# Minibinder variants against a DUF718 protein

The target was a DUF718 domain-containing protein from Pseudomonadota.

Target sequence: MEFCNAVRAKVKEGCEEEYLEINKGFENLPGQKMSRLFKTGDRTYCYIGIWESEEAIAAQRDAMIANLDKMRHVLEELSPELGVTDPVSGTVVLDYDG

Starting binder, the first template: SALTPEELVERFRAIPGTFYWPEQPVTDEHVEIIEELDPPEVDELEEEIQEALEEAEKPSERAAYRLALRAIREYRRRRAAAAQ

Here is the predicted structure of the unmutated complex.
Amino acid sequence: MEFCNAVRAKVKEGCEEEYLEINKGFENLPGQKMSRLFKTGDRTYCYIGIWESEEAIAAQRDAMIANLDKMRHVLEELSPELGVTDPVSGTVVLDYDG
Amino acid sequence: SALTPEELVERFRAIPGTFYWPEQPVTDEHVEIIEELDPPEVDELEEEIQEALEEAEKPSERAAYRLALRAIREYRRRRAAAAQ
């Protein structure tokens, strides 16, 4: 079953160009079928990824954290609990295109 | 200290949940584990975690130690709020 993750973040003032430049350098990871980064508001963005399975995303945990580490310096802390990202993930239960 | 950085991370991993996204949020369960320690023990543990973070080579180890530091920070915020 496919697995989806979404990661919300807020970019530091004056850093949106650098944030987007860093993200342009990222590629889909093994087992990732699709990804998008979209703007949600003032300096706020959401990344989404569709993966072949939960196992596929789990196998890329170190790579995903390494990618976050490359952009951590341009991200604003959302809260003490969240840190710099607000993640949600789950099994795809409806696929309207397939 | 009474709890090492590695033991704390092991305790956190035993809390039900996924570890697949880049950075896990702090939950009440994380803070409750920190609350088992006396305040001086938390101070000592924080210093040990900071050292472990500086030495950590794997991204997942660094993420685990960053989570631990965020949990300690939230513990202190809650204590400060309760004192007012």

All structures and binding effects described here were computed, not measured.

## Binder helix 4 and the target's helical face

The first variant was R66K+R77M+R78M, all in binder helix 4. R66 formed a salt bridge with target D69 and lay against the like-charged target R72, while R77 and R78 only grazed target P80 and E81, respectively. The replacements were predicted to make the binder bind far worse. No reliable bound structure emerged, and this variant alone could not show which change was responsible.

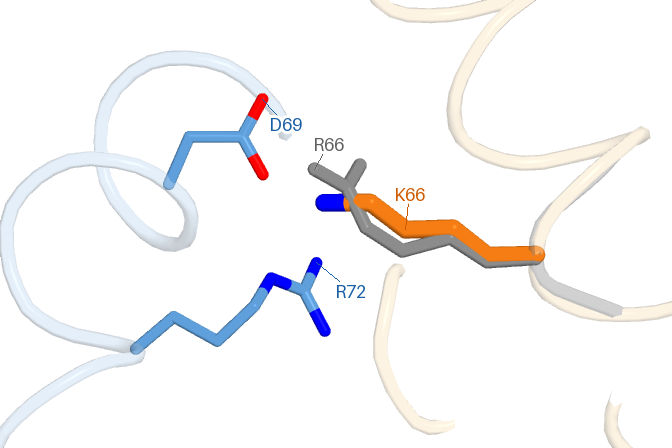
R66K overlaid on the template's pose, with the old side chain in gray, the new one in orange, and target D69 and R72 in blue. Here and below, any dashes link polar atoms that lie close in one sampled model; only those that persist from model to model count as bonds in the text.

P59H replaced a proline early in helix 4 that rested on target D62 and I65. With histidine there, predicted binding went down sharply. The binder could not be placed with confidence, but a plausible explanation is that the larger ring did not fit where compact proline met the target helix.

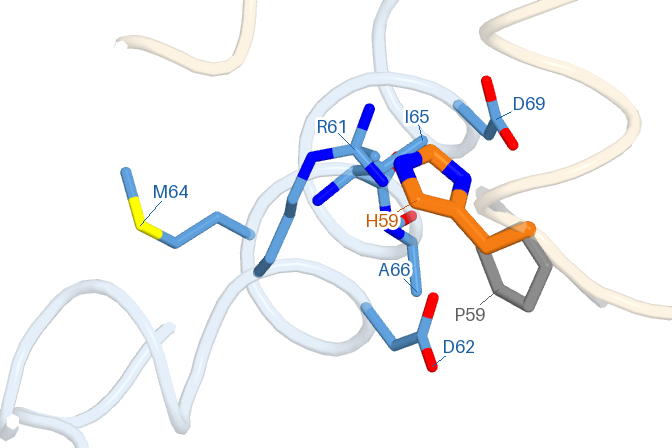
P59H overlaid on the template's pose, near target D62, I65 and A66.

R66K was then made alone, changing the arginine that lay against target D69 and R72. Modeling suggested that it greatly loosened binding and gave no dependable complex. Since lysine is also positive, charge alone was apparently insufficient. Arginine's longer reach and flat guanidinium group may be needed to pair with the aspartate while stacking on the target's arginine.

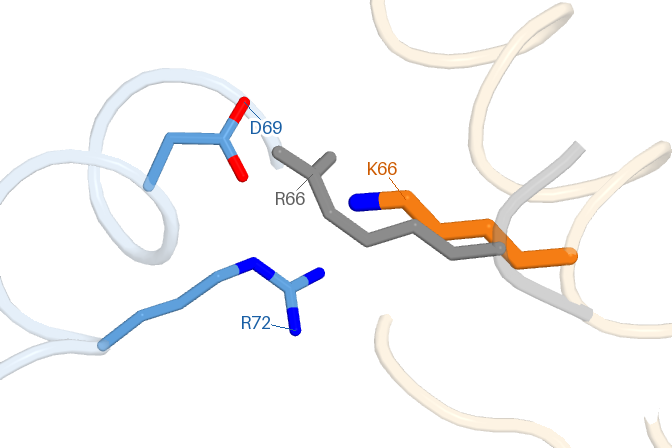
R66K beside target D69 and R72.

F19Q+P22W+P59Y altered both the binder's loop and helix 4. F19 made a backbone hydrogen bond to target R61, P22 sat against target V7, M64 and L68, and P59 touched target D62 and I65. Predicted affinity fell steeply, and the binding arrangement was uncertain. Large aromatics in place of two prolines may have crowded the interface, consistent with P59H, although the individual effects were not separated.

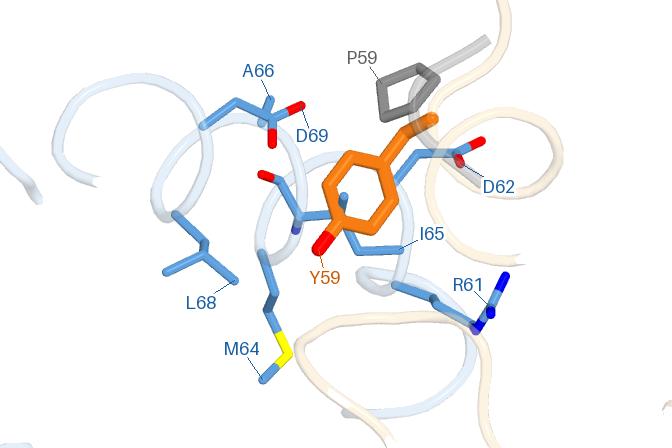
P59Y overlaid on the template's pose, among target residues including D62, I65 and A66.

P59A+R62E+R73E changed the same helix proline and two arginines, R62 paired with target D69 and R73 with target E77. The computed call was a large loss, again without a trustworthy structure. Both glutamates would face acidic partners, so repulsion is a likely contributor. The cost of alanine itself remained unknown.

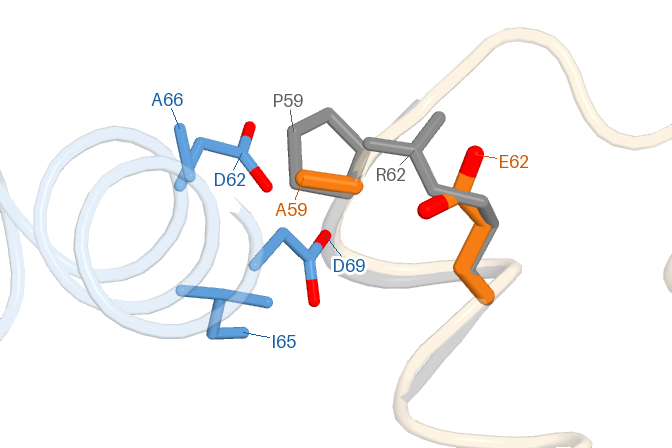
P59A and R62E overlaid on the template's pose, with target D62, I65, A66 and D69.

I49L+A64D changed residues in binder helices 3 and 4, neither in steady contact with the target. This variant was predicted to bind better and became the template. L49 still made no lasting contact, but D64 formed a salt bridge with target R61. That pairing is the likelier source of the gain, though it was not tested alone, and it may have offset binder R13 now lying near the same positive residue.

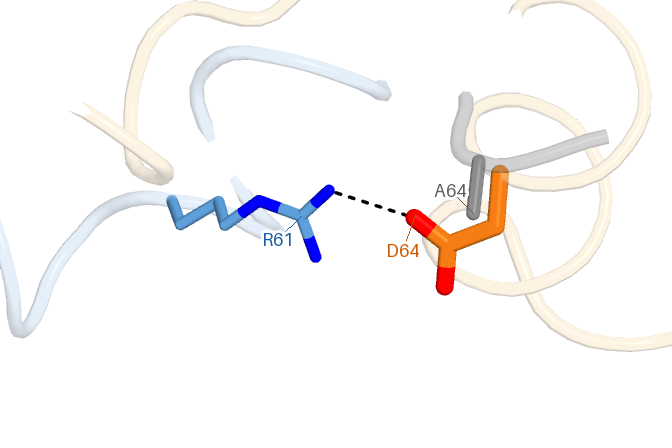
A64D beside target R61.

## The binder loop and its neighbors

P25G+D64A+R70T changed three contacting residues. P25 lay on target L82 and P87, D64 paired with target R61, and R70 hydrogen-bonded to the backbone of target E81 while touching target G83. The combination made the binder bind far worse in the prediction, which yielded no convincing complex. Reduced packing, a more flexible loop and the loss of polar contacts could all have contributed.

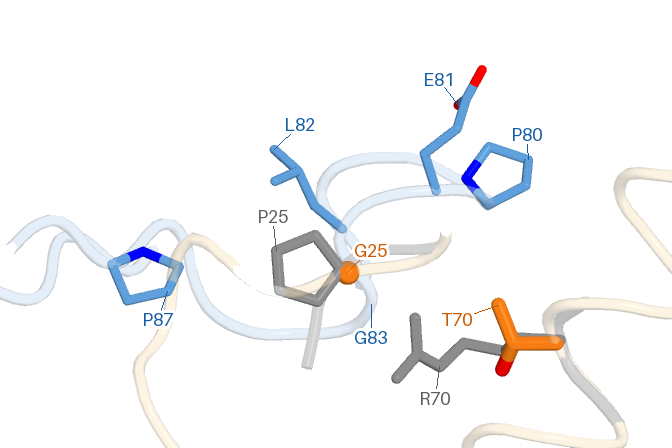
R70T and P25G overlaid on the template's pose, near target E81, L82, G83 and P87.

E23L replaced a loop glutamate that formed a salt bridge with target R72, touched target G83 and hydrogen-bonded to the backbone of target V84. Predicted binding went down. Leucine settled against target I65 and L68, and binder R70 gained contact with target L82, but this packing apparently did not repay the lost polar interactions.

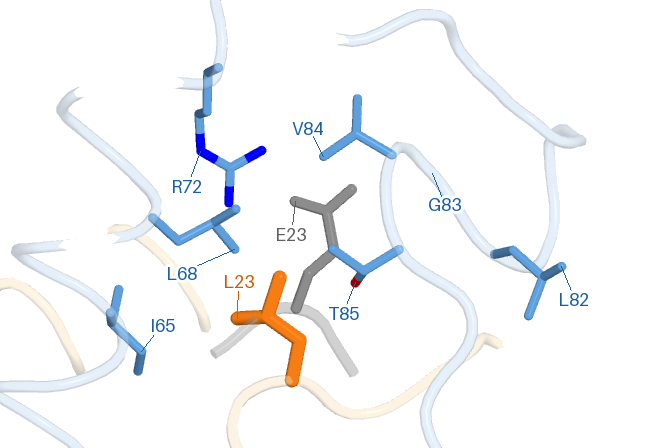
E23L with target I65, L68, R72 and the segment from L82 to T85.

P22M replaced the proline that, in this template, touched target M64, I65 and L68. The modeled complex suggested essentially unchanged binding, and the template was kept. Methionine contacted target M64, L68 and P87, so this hydrophobic patch seemed able to accommodate a flexible nonpolar chain as well as proline.

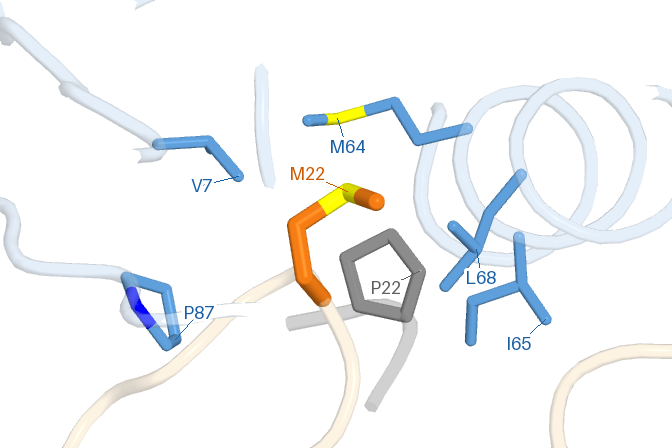
P22M among target V7, M64, I65, L68 and P87.

F19Q+K58S+E74A came next. F19 lay against target R61 and made a backbone hydrogen bond to it, K58 had no steady partner, and E74 pressed against the like-charged target E81. Predicted affinity climbed, and this variant became the template.

Q19 now made a backbone hydrogen bond to target S89, S58 stayed out of contact, and A74 still touched target E81. Elsewhere, binder W21 met target M64, binder S60 hydrogen-bonded to target R61, and binder R70 reached target L82. Relief of repulsion at position 74 and a resettled loop are both plausible causes, but no single replacement could be credited.

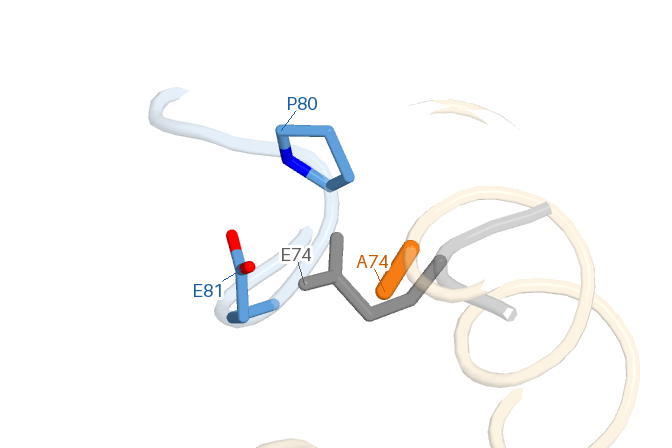
E74A beside target P80 and E81.

## Helix 4 and the target loop around E81

A63G+R70A shortened two side chains: A63 rested on target I65, and R70 bonded to the backbone of target E81 and lay along target L82. The computed call was a loss. G63 only brushed target R61 and I65, A70 scarcely reached target P80, and binder R73 lost its salt bridge to target E77. Poorer contact along the helix was the probable cause, perhaps compounded by glycine's low helix propensity.

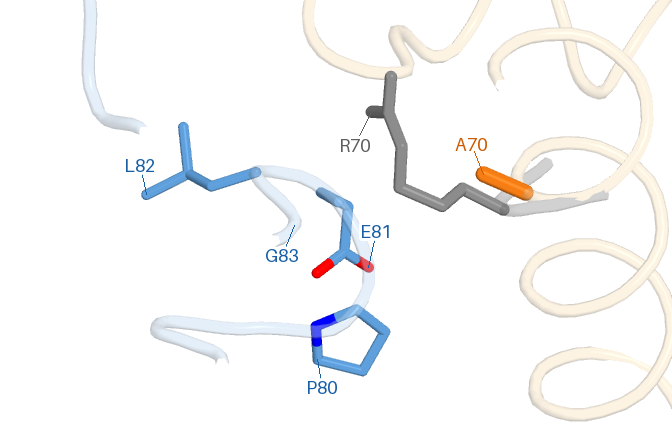
R70A beside target P80, E81, L82 and G83.

P25H+R70L+R73K changed the residues around that target loop. P25 touched target L82 and P87, R70 held target E81 and L82, and R73 paired with target E77 while resting on target P80. The variant was predicted to bind far worse. K73 kept both contacts, but H25 retained only target L82 and L70 met only target G83. Binder W21 and S60 also lost their links to target M64 and R61, respectively. Leucine's inability to replace arginine's hydrogen bond may explain part of the decline.

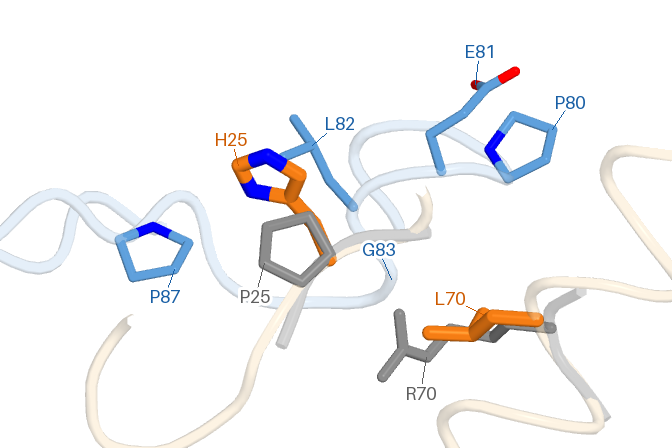
R70L and P25H near target E81, L82, G83 and P87.

A63L+R73H+R77Q replaced the alanine on target I65 and two arginines on target P80. R73 also paired with target E77, and in this template R77 paired with target E81. The replacements made predicted binding far worse. The packing partners were retained, but both salt bridges vanished. Binder P22 also left target V7, while target D62 lost its contact with binder P59 and its backbone hydrogen bond with binder S60. Besides the missing charges, the bulkier leucine may have wedged the surfaces apart.

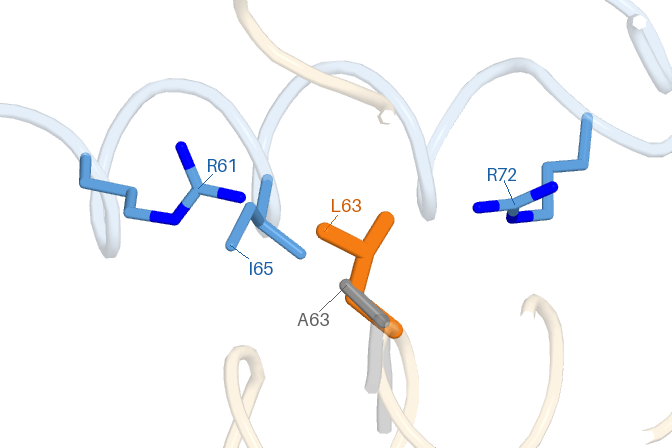
A63L with target R61, I65 and R72.

P22V+S58G+R73M altered the proline on target V7, M64 and L68, a serine with no steady contact, and the arginine on target E77 and P80. Computed binding went down sharply. V22 touched only target P87, and neither G58 nor M73 held the target. Binder Q19 gained a hydrogen bond to target S89, while binder S60 traded its bond to target R61 for simple packing. Losing both the hydrophobic patch and the salt bridge probably mattered, since short, branched valine may not adapt as methionine did.

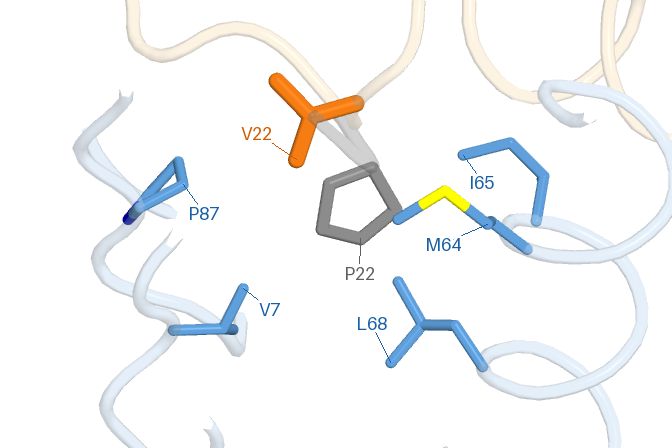
P22V among target V7, M64, I65, L68 and P87.

R62Y+D64S+R70M replaced the salt-bridge partners of target D69 and R61, along with the arginine on target E81 and L82. The modeled complex suggested much looser binding. Y62 and S64 had no stable contacts, M70 only skimmed the target loop, and binder R73 again lost target E77. As this also happened in the variant containing R70A, R70 may help position that loop.

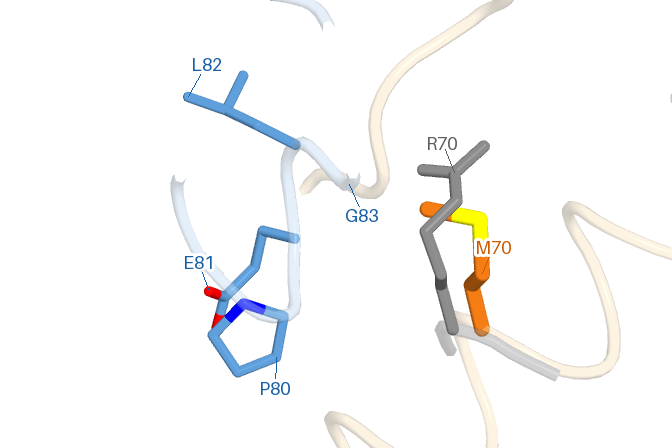
R70M beside target P80, E81, L82 and G83.

A74V enlarged the helix 4 alanine that touched target E81. Predicted affinity climbed, and the replacement was kept. Valine contacted both target P80 and E81, probably adding nonpolar packing without restoring the original glutamate's repulsion.

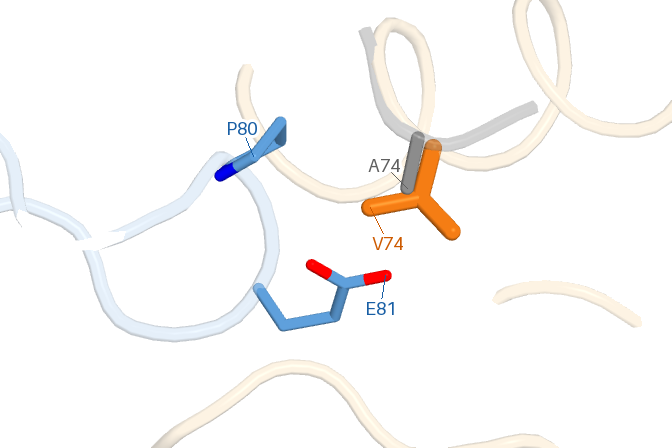
A74V beside target P80 and E81.

## The whole interface

The best design carried F19Q+I49L+K58S+A64D+E74V relative to the start. It was predicted to bind far better than the starting binder, with a confidently modeled interface.

Final binder: SALTPEELVERFRAIPGTQYWPEQPVTDEHVEIIEELDPPEVDELEEELQEALEEAESPSERADYRLALRAIRVYRRRRAAAAQ

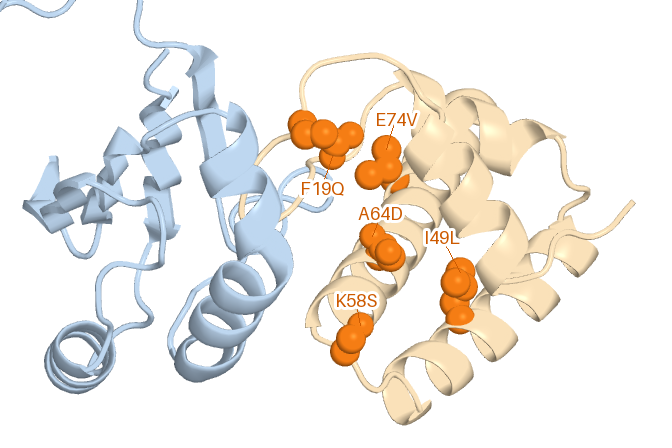
The final complex, with the target in pale blue, the binder in pale orange and side chains that differ from the start as orange spheres.

The predictions favored arginines along binder helix 4: R62 and R66 for target D69, R70 for the backbone of target E81, and R73 for target E77. Only R66 was tested alone, and even lysine could not replace it. The favored helix also had aspartate at 64 facing target R61, valine at 74 against target P80 and E81, and compact P59 and A63 on target I65, with S60 hydrogen-bonding to target R61 and D62.

In the binder loop, the predictions favored proline or methionine at 22, glutamate at 23 for target R72, and retention of P25. Glutamine at 19 belonged to an improved combination. The aromatic packing of binder Y20 and W21 and the backbone bond from binder V26 to target E81 also featured in the final model, although those residues were never varied.

The predictions argued against histidine at binder position 59 and leucine at 23. Less directly, the combined replacements argued against large aromatics at 22 or 59, glycine or leucine at 63, acids facing the target's acids, and giving up arginine's hydrogen bond at 70.